A binder for L-fucose mutarotase 3 faces a mixed surface at this site. Leucine, alanine and glycine lie along the target's helices among acidic side chains, and the neighbouring loops add both nonpolar and basic groups. The chemical problem is to cover such a surface while paying for the water stripped from its polar atoms.

The target sequence was: MALKNIPGILCPDLLWILSAMGHGDEIAIVDKNFSACRVSKKTVSGKLVSMNAASATDAIEAILAVMPLDHFVEQPLMHMEDPDQPGIMLSVHADVELLCSGAEKRSITSRPIERFAYYPMAESCFAVVQTGEIRPYGNFILKKGVV

The starting design was a helical minibinder of 94 residues: MSLSKMLKMIESAGGNPNVMLIYRRVVALKNDIKQYPELKKEHEKSAKIIERYGDMQSDVLDEKAKREGLTDDIKTLKEVIKLLAEYVRKLMAQ

Predicted complex (target, then binder):
């Protein structure tokens, strides 16, 4: 889509989702292996956006160019924890922390979500964006803030 | 310079949560390259993310120096950001 000041990888459906989300609504950004079709059907919008050519960091960077993160909670960024390494930040998690911290101009740390708790939390999101992220546990939730 | 010496520099300057994030991500990148050497595109993207965040933090420190004066802590934190960026470049050249 040819729009000024909008990252080109944000398709019309994703722009609609990001605009329709209100303060405090959440969006799930998931890896290539996530069961995104099943989970998205239970979300508020029922929408799934596929970004197969984008990594999680590519997708999140583009989203953060247009969507603010919530500043009324300490951790508007959340990630799926590796169940075999609880409490450990994987590289994909740490990359997204830096992207969020840069976009919001403050130190943002990601809140770990136990692997099986991630699914009902993703089902409560507004929508699901499935990326081509090949690193395991590259699954996130972002909470929309205000401008 | 070693990563452990860079950590000591951050601590000697009173810490800084944003510069500490850069340090932690550089440590993680070193481990990622060792563990997943085949993921070169992902490592290159990570290196660029680290560098951009470092540049942002150096600019934030410059703005702080303009408002409050250039301190030894600000000088040390800016130097650590440069040393971390150099370390990443060396990692990517291997």
């Amino acid at each position: 889509m040819a729009l000024k000041n909008i990252p080109g990888i944000l398709c019309p459906d994703l722009l609609w989702i990001l605009s329709a989300m209100g303060h405090g609504d959440e969006i799930a950004i998931v890896d290539k292996n996530f069961s995104a079709c099943r989970v998205s059907k239970k979300t508020v919008s029922g929408k799934l956006v596929s970004m197969n050519a984008a990594s999680a960091t590519d997708a999140i960077e583009a989203i953060l160019a247009v969507m603010p993160l919530d500043h009324f909670v300490e951790q508007p960024l959340m990630h799926m924890e590796d169940p075999d390494q609880p409490g450990i930040m994987l590289s994909v998690h740490a990359d997204v922390e830096l992207l969020c911290s840069g976009a919001e101009k403050r130190s943002i740390t990601s809140r770990p979500i136990e692997r099986f708790a991630y699914y009902p939390m993703a089902e409560s999101c507004f929508a699901v964006v499935q990326t081509g992220e090949i690193r395991p546990y590259g699954n996130f939730i972002l909470k929309k803030g205000v401008v | 310079m070693s990563l452990s010496k860079m950590l000591k520099m951050i601590e000697s300057a009173g810490g800084n949560p944003n510069v500490m994030l850069i340090y932690r991500r550089v440590v993680a990148l070193k481990n990622d390259i060792k563990q997943y050497p085949e993921l070169k595109k992902e490592h290159e993207k990570s290196a660029k993310i680290i560098e951009r965040y470092g540049d942002m933090q150096s600019d934030v420190l410059d703005e702080k120096a303009k408002r409050e004066g250039l301190t030894d802590d600000i000088k040390t934190l800016k130097e650590v950001i440069k040393l971390l960026a150099e370390y990443v470049r060396k990692l990517m050249a291997q």

All structures and outcomes here were computed, and none was confirmed by experiment.

In the starting model, binder helix 2 lay against target S91, A94, D95 and L98, while helix 3 reached from target I134 to G102. Each variant was made from the best design so far, called the current lead.

Variant E42→D + R52→Y had lower predicted affinity than the starting design. In binder helix 3, E42 had rested against target I134, and R52 had formed a salt bridge with target E61. The variant could not be placed reliably on the target, and this comparison could not divide the blame between the mutations.

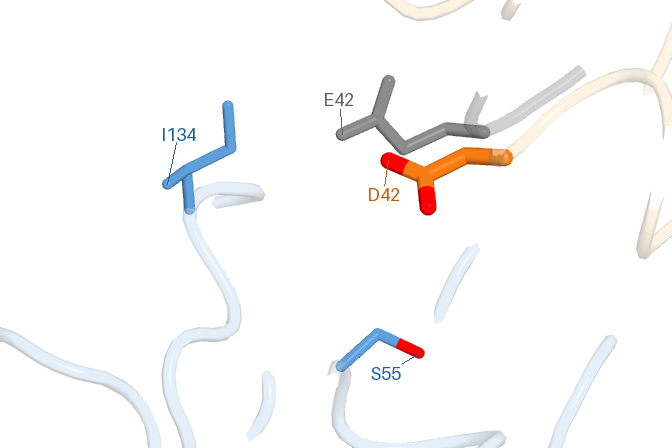
E42→D is shown near target S55 and I134, with the old side chain in gray, the new one in orange and target residues in blue. The close-ups each come from a single predicted structure, whose polar contacts are dashed; a bond that most other predictions lack is treated as absent in the text.

Judged against the current lead, the L7→K variant's modelled hold was neither firmer nor looser. Neither leucine nor lysine made a steady target contact from this position in binder helix 1, which probably explains the indifference. The mutation was not kept.

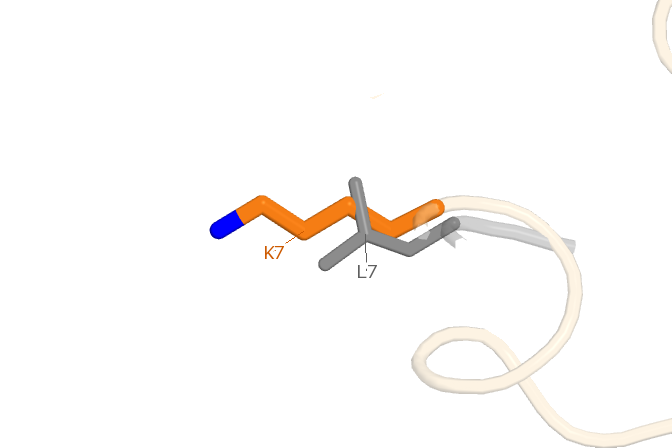
L7→K is shown with no target residue close enough to be drawn.

For predicted binding, D32→Q was neutral. Like aspartate, glutamine in binder helix 2 touched target S91 and hydrogen-bonded to it, and it added a hydrogen bond to target R135. Elsewhere, binder L21 gained contact with target E97, while binder E42 left target I134 and lay near the like charge of target E133. Gains and losses may have cancelled, and D32 stayed.

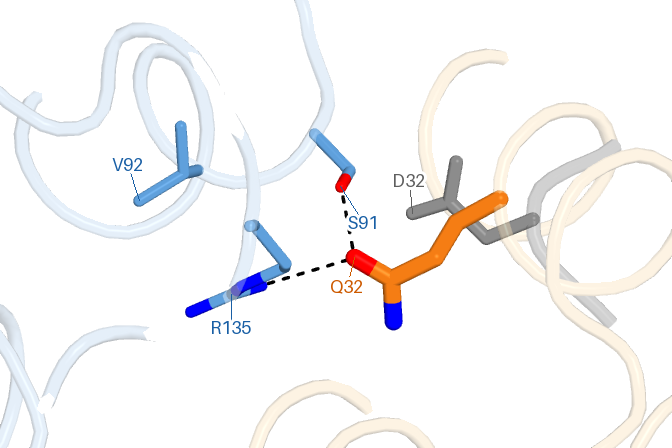
D32→Q is shown with target S91, V92 and R135.

The mutation I49→E loosened the binder's predicted grip. In helix 3, the isoleucine had nestled among target T57, D95, L98 and L99, and with glutamate no dependable binding arrangement emerged. A carboxylate would probably be costly to bury between leucines, especially beside an aspartate. Isoleucine was retained.

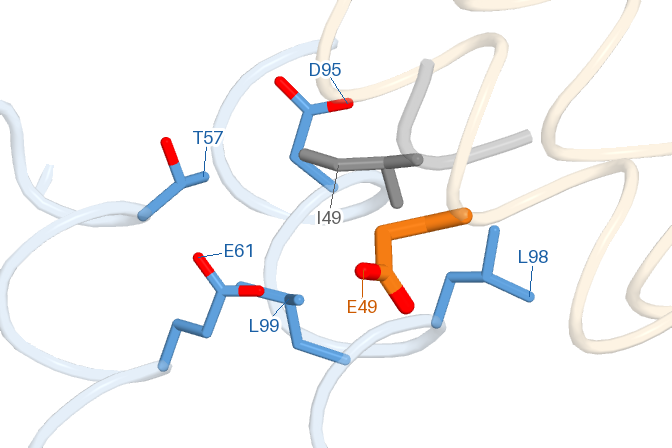
I49→E is shown with target T57, E61, D95, L98 and L99.

Variant Y53→M had lower computed affinity than the current lead. The tyrosine in binder helix 3 had covered target L98, S101 and G102, whereas the methionine variant's placement was uncertain. Glycine leaves a shallow patch on a helix, which a flat ring may cover better than a flexible chain.

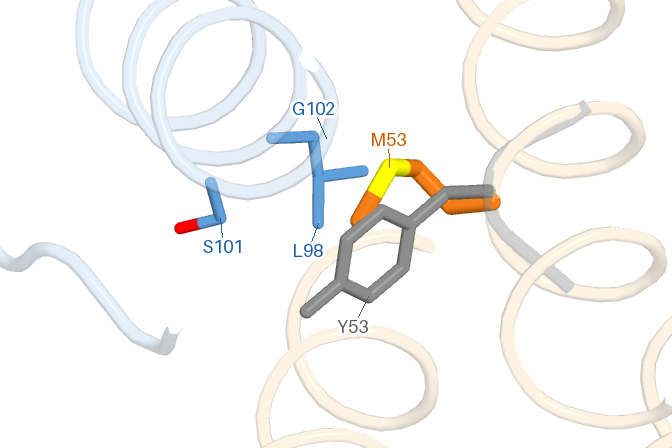
Y53→M is laid onto the earlier design's pose, with target L98, S101 and G102.

Compared with the current lead, the I50→D variant was predicted to hold the target more loosely. Binder I50, in helix 3, had only grazed target L98, yet its replacement left no well-defined complex. So slight a contact hardly explains the result, although a charge here might have disturbed the binder's own packing.

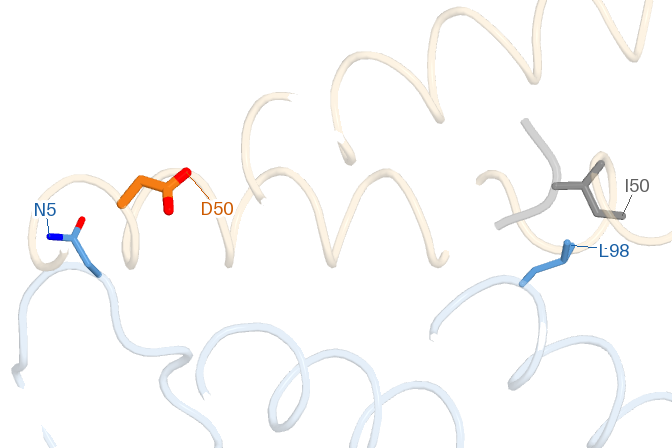
I50→D is overlaid on the earlier design's pose, with target N5 and L98.

As far as modelled binding went, P17→R was neutral. Proline and arginine alike merely brushed target S107 from binder helix 2. Binder R25 gained a hydrogen bond to the backbone of target S91 without evident benefit, and the current lead was unchanged.

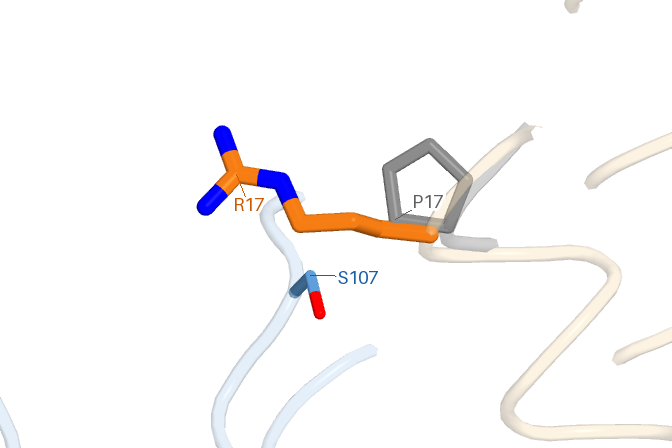
P17→R is shown beside target S107.

The binder was altered by Y53→L, and its expected grip loosened. The ring's contacts with target L98, S101 and G102 gave way to an unresolved binding mode. Since leucine and methionine are both nonpolar and suit helices, hydrophobicity alone seemed insufficient at this position.

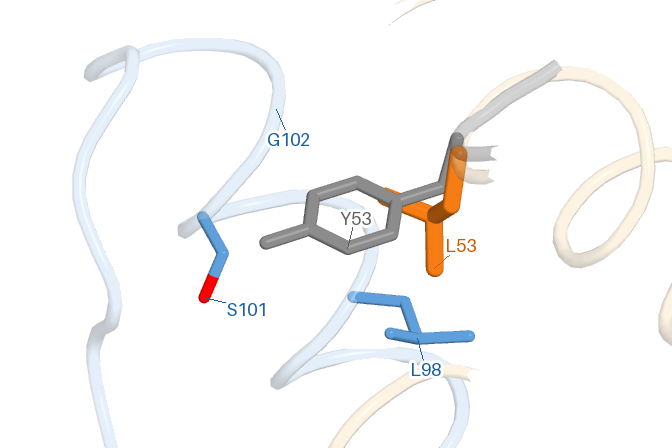
Y53→L is laid onto the earlier design's pose, with target L98, S101 and G102.

Variant R52→Y had lower predicted affinity than the current lead. Arginine had paired with target E61 from binder helix 3, but the tyrosine variant had no trustworthy placement, so its contacts could not supply a reason. R52→Y was thus enough to cause a loss by itself, and the effect of E42→D in the earlier pair remained unknown.

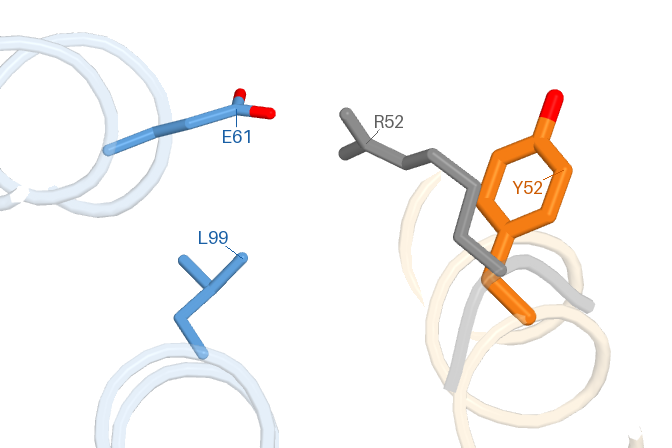
R52→Y is shown with target E61 and L99.

Judged against the current lead, the D32→I variant's modelled hold was looser. Aspartate had touched and hydrogen-bonded to target S91, and with isoleucine the binder's position became uncertain. Glutamine had kept that bond and been tolerated, so a hydrogen-bonding group may have mattered more here than a negative charge. The starting design remained the current lead.

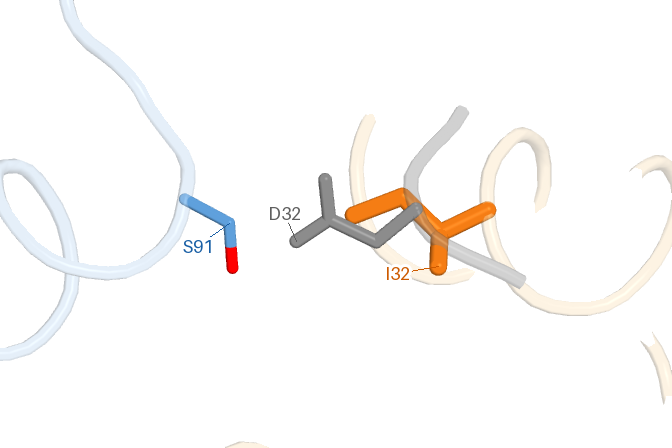
D32→I is shown beside target S91.

As far as predicted binding went, R52→W was beneficial. Tryptophan gave up the salt bridge to target E61 and lay against target L99 and G102. Binder K45 took over the pairing with E61, and binder R25 gained a hydrogen bond to target S91. Because tyrosine had fared worse here, the benefit probably depended on the size and shape of the indole ring, which can cover more nonpolar surface. R52→W was carried forward.

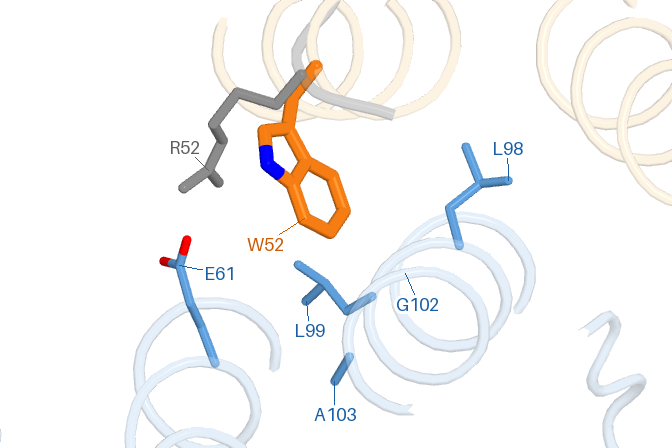
R52→W is shown with target E61, L98, L99, G102 and A103.

The binder was next altered by Y53→F, and its computed grip tightened. Phenylalanine covered target L98, S101 and G102 just as tyrosine had, while binder R25 lost its hydrogen bond to target S91, so the contacts alone did not explain the gain. Taken with the methionine and leucine variants, the result suggested that the flat ring was the useful part of tyrosine and that its hydroxyl may have been costly to remove from water. Y53→F joined R52→W in the current lead.

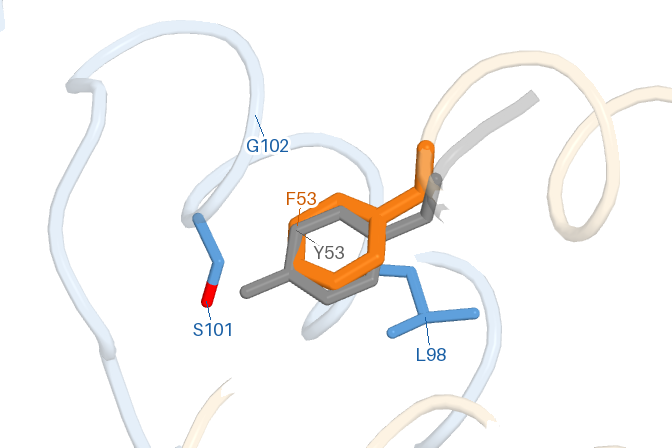
Y53→F is shown with target L98, S101 and G102.

Variant E42→K + S46→E had far lower predicted affinity than the current lead. In binder helix 3, E42 had leaned on target I134 and R135, and S46 had hydrogen-bonded to target D95. No reliable complex was obtained after the change. Each mutation could have brought like charges together, lysine near R135 and glutamate near D95, but neither was tested alone. Both were discarded.

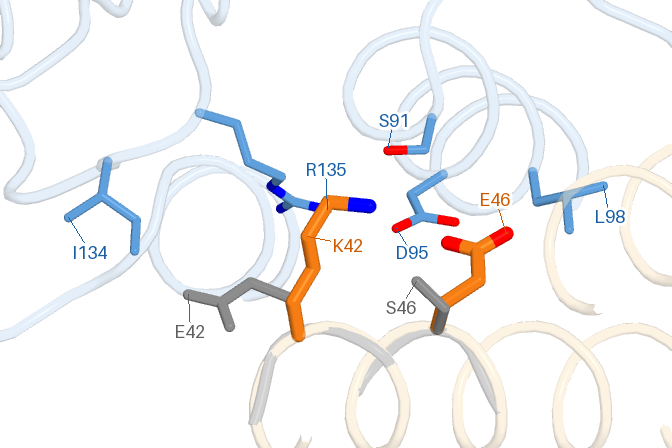
E42→K + S46→E is laid onto the earlier design's pose, with target S91, D95, L98, I134 and R135.

Set against the current lead, the Y23→F + R25→A variant's modelled hold was much firmer. Both positions lay in binder helix 2, and position 23 made no consistent target contact before or after. Binder R25 had touched target A94 and L98 and formed a salt bridge with target D95, whereas alanine kept only the L98 contact. Binder L21 now reached target E97 and S107, and binder R24 formed a salt bridge with E97, although binder K45 lost touch with target T57. The smaller side chain may have let the helix settle closer, or F23 may have adjusted the binder's internal packing. The gain could be assigned only to the pair, and both mutations were carried forward.

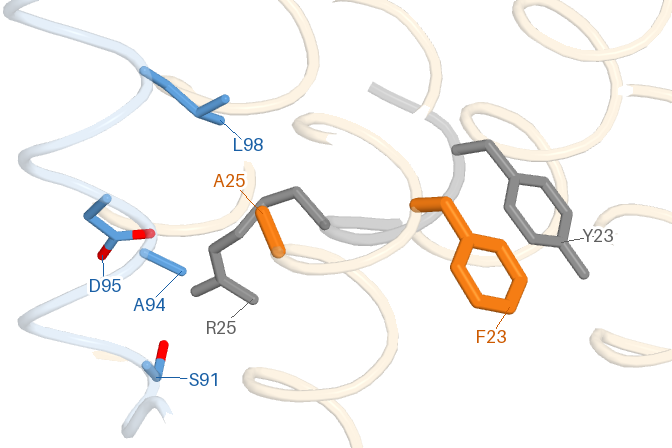
Y23→F + R25→A is shown with target S91, A94, D95 and L98.

For expected binding, S46→A + M56→F was neutral. In binder helix 3, S46 had by now been hydrogen-bonded to both target S91 and D95, while alanine only skimmed these residues and target R135. At binder position 56, phenylalanine rested on target G102 as methionine had. Either both changes mattered little or one offset the other, and neither was kept.

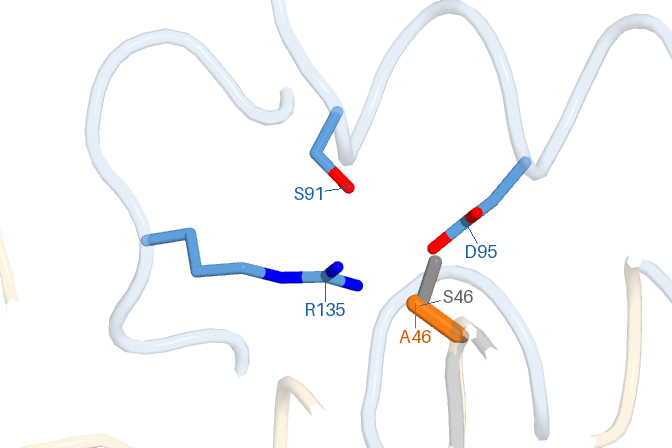
S46→A is shown with target S91, D95 and R135.

The best design overall therefore carried Y23→F + R25→A + R52→W + Y53→F. It was predicted to bind far better than the starting design, and its interface was modelled with confidence.

Its sequence was: MSLSKMLKMIESAGGNPNVMLIFRAVVALKNDIKQYPELKKEHEKSAKIIEWFGDMQSDVLDEKAKREGLTDDIKTLKEVIKLLAEYVRKLMAQ

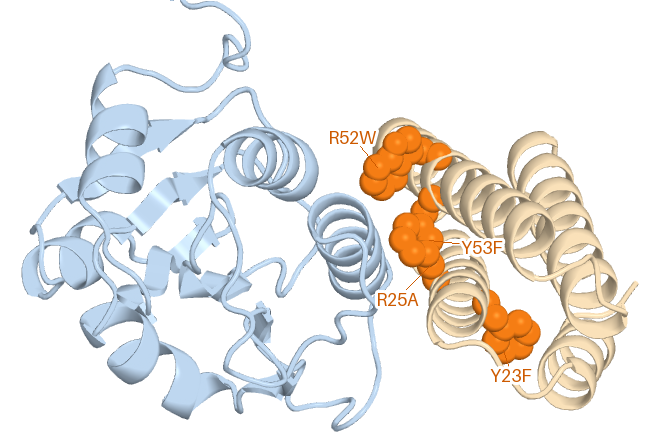
The whole final complex is shown with the target in pale blue, the binder in pale orange and the side chains that differ from the start as orange spheres.

For this target, the predictions favored a nonpolar face on binder helix 3 over target L98, L99 and G102, with isoleucine at 49, tryptophan at 52 and phenylalanine at 53, supported by isoleucine at 50. On binder helix 2 they favored a small alanine at 25 facing target L98, tested only together with phenylalanine at 23, and a hydrogen-bonding side chain at 32 near target S91. Salt bridges flanked this centre in the final model, from binder R24 to target E97 and from binder K45 to target D58. The predictions argued against acidic residues at binder positions 49 and 50, leucine or methionine in place of the ring at 53, tyrosine at 52, isoleucine at 32, and especially the combination of lysine at 42 with glutamate at 46.